The target is a putative bacterial pre-16S rRNA nuclease.

Target sequence: MQEYSRLVGIDVGIKRIGIAQTDLLKTFSSPVGTYSPEQVFARLEGIVSESKVQAFIVGWPLQPDGSEGDTATMVQSFIDRLSATFPTIPIHKVDERYSSNEAMGLMIDAGLKRKKRKQKESVDRIAAAIILQRYLEENHS

Starting nanobody, numbered sequentially along its chain: QLQLVESGGGLVQAGGSMRLSCAASRNIIKYGMGWHRQAPGKQRELVAKIGRRRTFYADSVKGRFTISRDNTKNTVYLQMNSLKVEDTAVYYCYASSGDENTLYWGQGTQVTVSS

Folding the sequences together gives this model.
Amino acid sequence: MQEYSRLVGIDVGIKRIGIAQTDLLKTFSSPVGTYSPEQVFARLEGIVSESKVQAFIVGWPLQPDGSEGDTATMVQSFIDRLSATFPTIPIHKVDERYSSNEAMGLMIDAGLKRKKRKQKESVDRIAAAIILQRYLEENHS
Amino acid sequence: QLQLVESGGGLVQAGGSMRLSCAASRNIIKYGMGWHRQAPGKQRELVAKIGRRRTFYADSVKGRFTISRDNTKNTVYLQMNSLKVEDTAVYYCYASSGDENTLYWGQGTQVTVSS
């Protein structure tokens, strides 16, 4: 049975949390917005109420050597709250490290225009969409 | 409203080839596109989908079917080679976007593969 559902991508930062989602057939990702920690759960509740969410895809901070970075505790606290708030929706941690060439390809696949793809600020502001697009490429579902 | 119109279906002998087209009423650059099919008495199933460039195929059609898109013509294609009797179905084009809670579907085109 085919079920219409979205994947939701989350980039957890200290001050700002980025959200992206797929279309209902998980063909590609699009940014939703950036929220404070105080606002993000209301937005996530809205997303879950508007359509079925198959899974949350959360970027995990790794150091270049593969060890966990200093922000890992903060991201884990977010994941714990996410799990408590939405206990029936699986959460997948994904490595958020990627090269400049990989980031360019992911932005193209996420539909960003050439001018915006070359701006460092565009990469920083749309990290959730990049993470989610990478997940789609690796986990075609 | 985005409207989708399929064409190119018909009768073909097993082992043959056929190309389906799906013409959109406006620009498709922001939409994920794809094809589903439904055989008589069976559930509709995904055949292939395409984002900006990347494609996905159901296991049953891998290596035989190719999806492509031409955004300048607002059209998506499904090239079907080495057709089998089990490929007989109505083929539906779709378009979807993360910005919308609506999927857009064509009315379908019949493909019949005879032995």

Every structure and binding outcome here comes from prediction, and none from measurement.

The first mutant carries R53G in the binder's CDR2, where the arginine only grazes target D109. Adding R53G should make binding tighter, so it is carried forward. The glycine makes no steady target contact, but binder W105 now rests against target L25. Removing a large, little-used side chain may let the binder settle better.

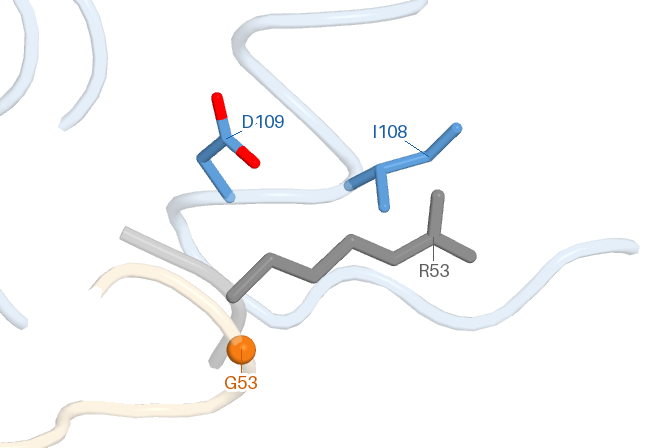
R53G near target I108 and D109, with the old side chain gray, the new residue orange and the target's residues blue. Only one of the repeated predictions is pictured each time, with dashes for its possible hydrogen bonds; a bond that most other predictions lack is treated as absent in the text.

Next door, R54I replaces a binder arginine that forms salt bridges with target D109 and E137. The complex is predicted to hold together less tightly than the running best. Isoleucine lies against target L136 and E137, and binder R52 takes up a salt bridge to D109. That apparently cannot make up for removing a positive charge from between two acidic side chains.

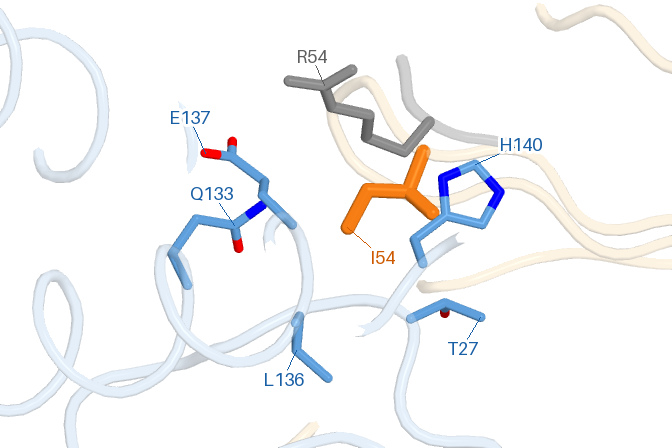
R54I with target T27, Q133, L136, E137 and H140, the old binder laid onto the new pose.

G32T adds a side chain in CDR1, where the glycine just brushes target T27 and F28. Predicted binding is greatly weakened relative to the running best. The mutant cannot be placed on the target with confidence, so its contacts are unknown. Possibly there is no room for a branched side chain.

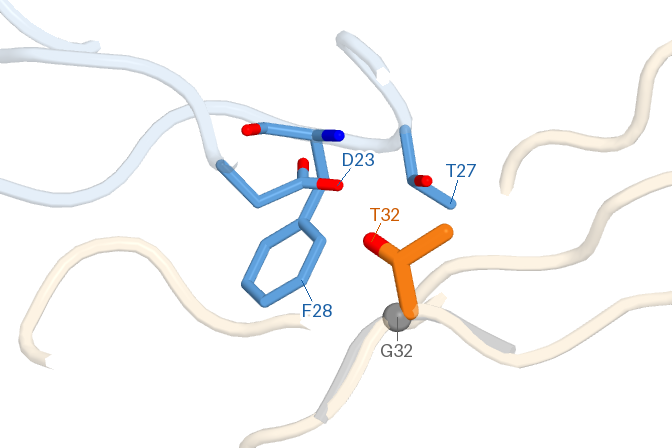
G32T laid onto the earlier design's pose, with target D23, T27 and F28.

G98V changes a CDR3 glycine whose backbone hydrogen-bonds to target R6 and Q21. In the modelled complex, this mutant binds more favorably and becomes the running best. Valine keeps the bond to R6 and trades the other for packing against target Q21, D23, F28 and S30. It probably fills space that glycine leaves empty.

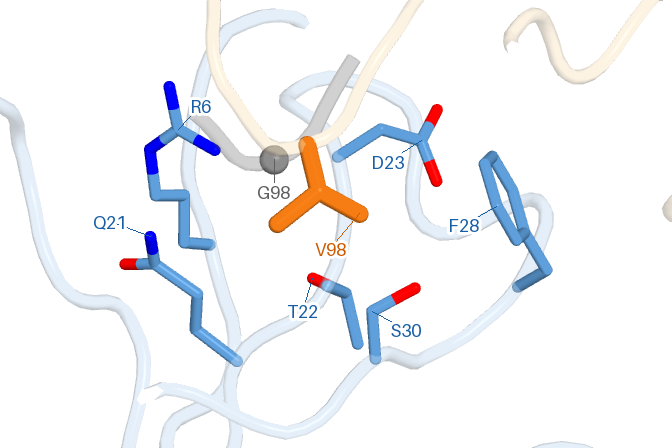
G98V with target R6, Q21, D23, F28 and S30.

R54N puts a neutral amide in place of the binder arginine paired with target D109 and E137. This mutation should make binding weaker. Asparagine hydrogen-bonds to target Q133 and the T27 backbone, but the salt bridges are gone. Taken with R54I, this suggests that neither polar nor hydrophobic contact substitutes for the charge.

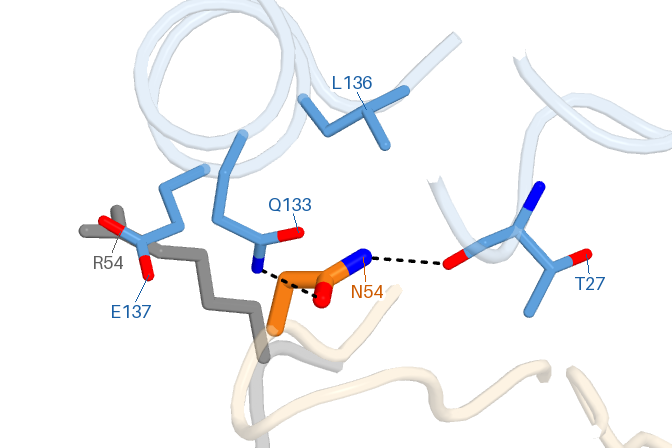
R54N with target T27, Q133, L136 and E137, the old binder laid onto the new pose.

R52W replaces a CDR2 arginine that lies against target F28, D109 and A110 and hydrogen-bonds to S30 and the backbones of S29 and D109. The complex is predicted to be far less tight than the running best. Tryptophan keeps the packing partners without the hydrogen bonds, and binder R54 loses its packing against target E137. The lost bonds or the rigid, bulky ring could be responsible.

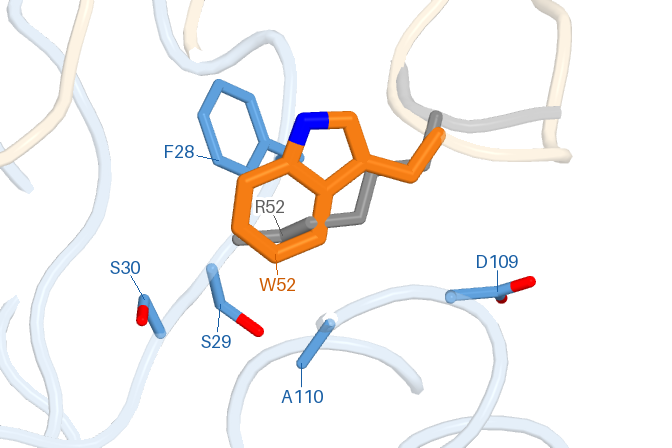
R52W with target F28, S29, S30, D109 and A110.

L103V shortens a CDR3 side chain that sits on the hydrophobic patch of target Y4, L24 and L25. The prediction is improved binding, and the mutation joins the running best. Valine touches the same residues, so the contacts do not explain the gain. The smaller side chain may simply fit more comfortably.

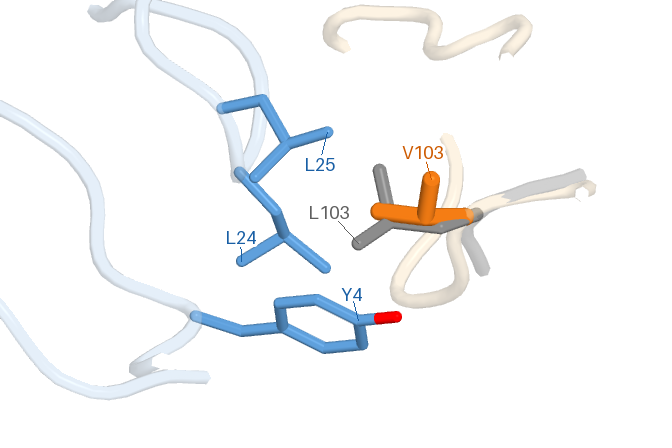
L103V with target Y4, L24 and L25.

Y94F removes the hydroxyl from a CDR3 tyrosine that leans on target L25 and hydrogen-bonds to T27. As modelled, the mutant binds less favorably than the running best. Phenylalanine touches both residues but cannot form the hydrogen bond, which suggests that the hydroxyl matters.

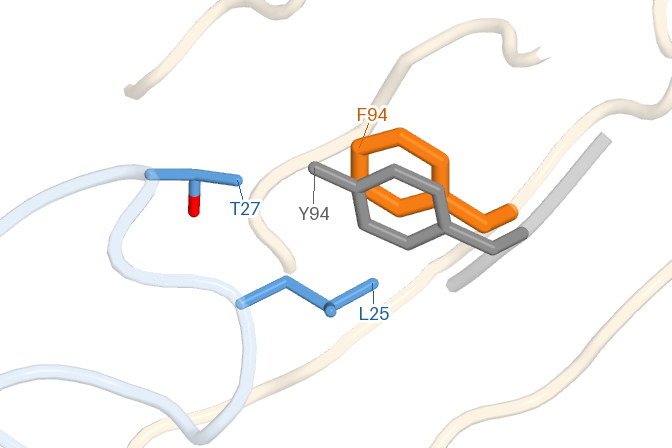
Y94F with target L25 and T27.

T102Y enlarges a CDR3 residue in only glancing contact with target L24. Adding it should leave binding about the same, and the threonine stays. Tyrosine likewise only skims L24, so its ring probably finds little to engage.

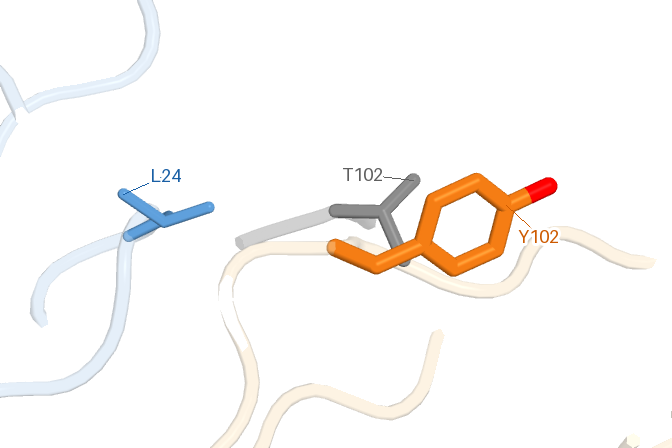
T102Y with target L24.

V98Y replaces the binder valine that nestles against target Q21, F28 and S30 and bonds through its backbone to R6. The complex is expected to be about as tight as the running best, which keeps valine. Tyrosine gives up the F28 contact and adds a backbone hydrogen bond to Q21, changes that may roughly cancel.

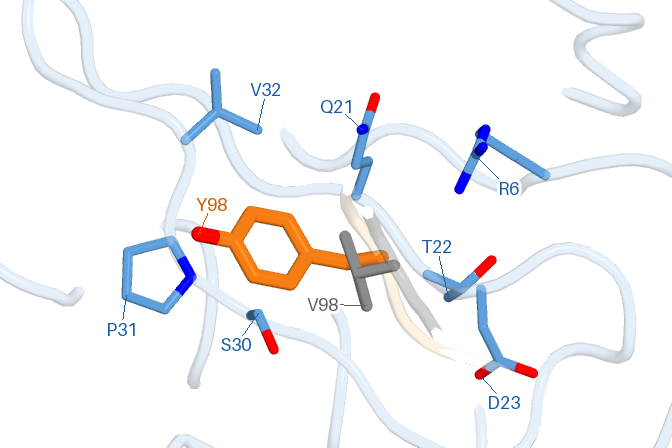
V98Y with target R6, Q21, T22, D23, S30, P31 and V32.

R52G removes the binder side chain that now touches target F28, A110 and G111 and hydrogen-bonds to S29, S30 and D109. Predicted binding is essentially unchanged, and the arginine is retained. Glycine has only a faint contact with F28, so those hydrogen bonds appear dispensable. Bulk is therefore the likelier explanation for R52W, and a residue with many contacts need not contribute much.

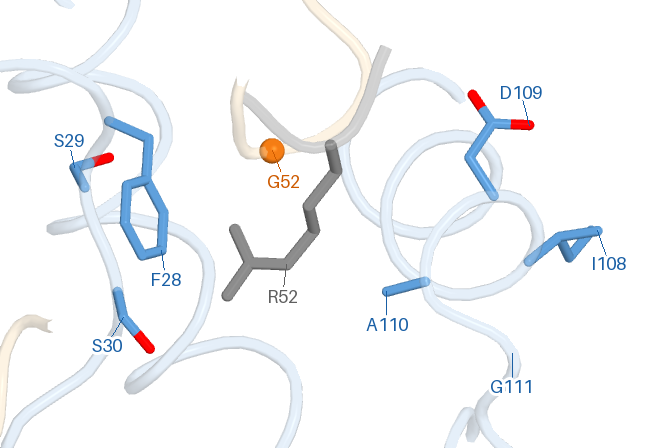
R52G with target F28, S29, S30, D109, A110 and G111.

Y57L alters a CDR2 residue with no lasting contact with the target. In the computed complex, the mutant binds about as favorably as the running best and is not adopted. Leucine makes no steady contact either, as expected of a position outside the interface.

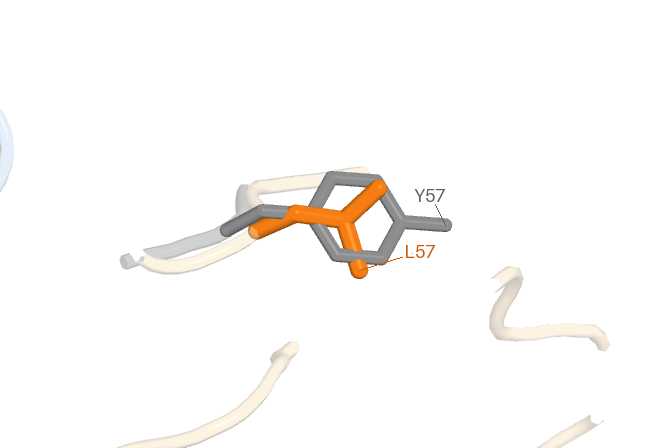
Y57L, with no target residue close enough to be drawn.

Y94V takes away both the binder ring that meets target L25 and the hydroxyl that bonds to T27. This change should weaken binding. Valine still reaches L25, but the T27 bond is lost, and binder W105 lets go of target Y4 and L25. Both replacements of Y94 lack the hydroxyl, a plausible shared cause.

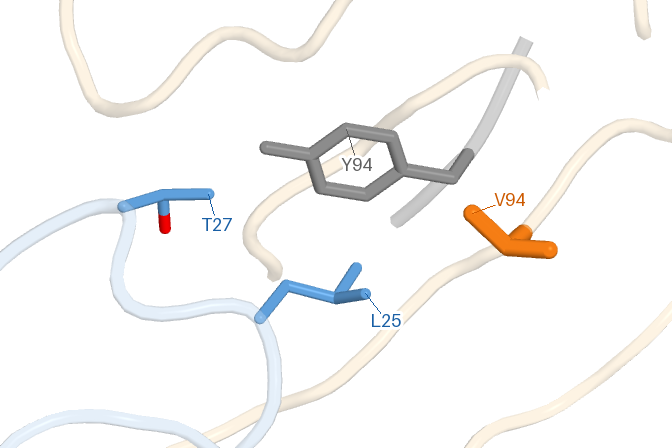
Y94V with target L25 and T27.

K49D reverses the charge of a CDR2 lysine that hydrogen-bonds to the backbone of target K26 and lies along T27. The complex is predicted to be much looser than the running best. Aspartate still touches T27 and bonds to target H140, but the K26 bond disappears, as does the salt bridge from binder R54 to target E137. A carboxylate cannot donate a hydrogen bond to a backbone carbonyl, and its charge may also disturb the nearby pairing.

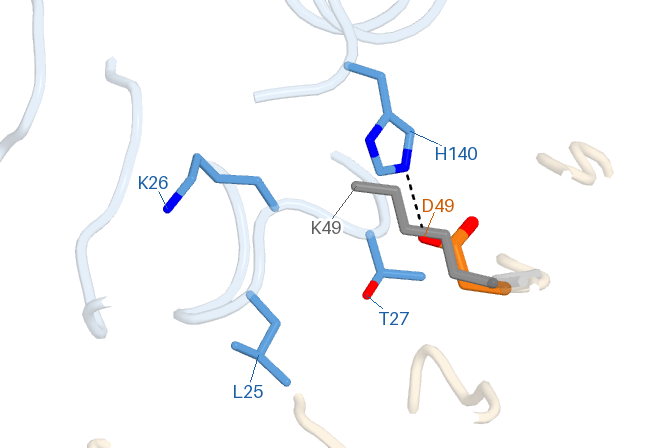
K49D with target L25, K26, T27 and H140.

V103F places an aromatic ring where the binder's valine meets target Y4, L24 and L25. Predicted binding is weakened relative to the running best. Phenylalanine touches the same patch, but binder W105 loses its hydrogen bond to Y4 and its contact with L25. With valine also ahead of leucine, larger side chains seem to crowd this spot.

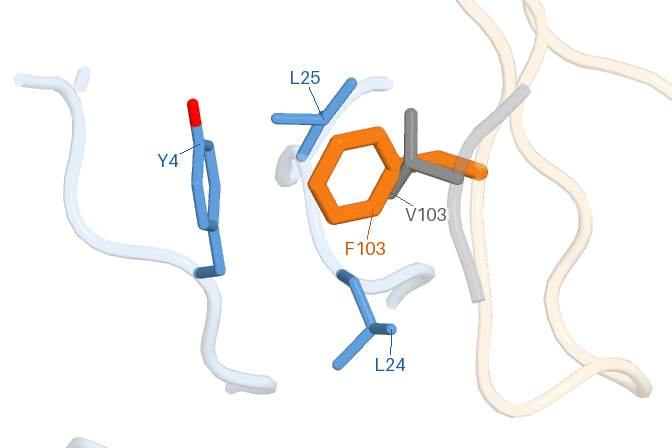
V103F with target Y4, L24 and L25.

R54K swaps in lysine for the binder arginine that bridges target D109 and E137. In the model, the mutant binds about as favorably as the running best, so arginine remains. Lysine keeps only the salt bridge to E137. Set beside isoleucine and asparagine, it suggests that positive charge is the main requirement here.

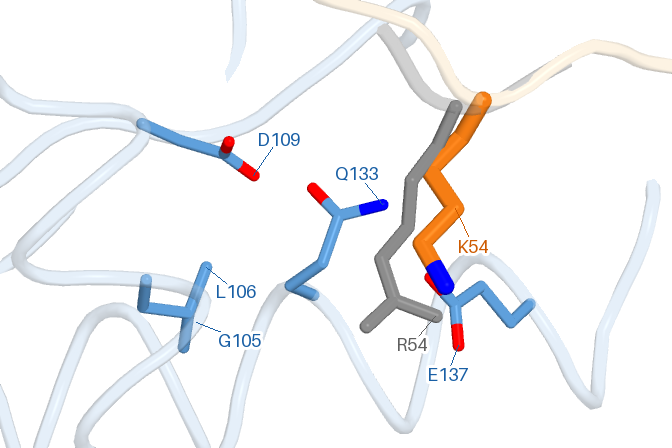
R54K with target G105, L106, D109, Q133 and E137.

The best design overall carries R53G, G98V and L103V, and is predicted to bind far better than the start.

Final sequence: QLQLVESGGGLVQAGGSMRLSCAASRNIIKYGMGWHRQAPGKQRELVAKIGRGRTFYADSVKGRFTISRDNTKNTVYLQMNSLKVEDTAVYYCYASSVDENTVYWGQGTQVTVSS

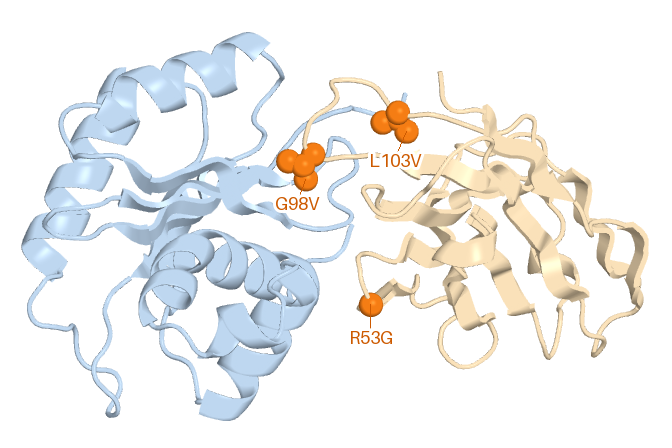
The whole final complex, with the target pale blue, the binder pale orange and side chains that differ from the start as orange spheres.

Against this target, the predictions favor a binder whose CDR2 offers lysine at 49 to the backbone of target K26, and arginine or lysine at 54 to the acidic surface around target E137. In CDR3 they favor tyrosine at 94 to hydrogen-bond with target T27, and valine or tyrosine at 98 to cover target Q21 and S30. A compact valine at 103 suits the target's Y4, L24 and L25 patch, which it shares with binder W105.

Glycine is preferred to the alternatives tried at binder positions 32 and 53, while 57 and 102 tolerate the changes made, and 52 accepts arginine or glycine. The predictions argue against an acid at 49, a neutral residue at 54, loss of the hydroxyl at 94, and bulky rings at 52 or 103.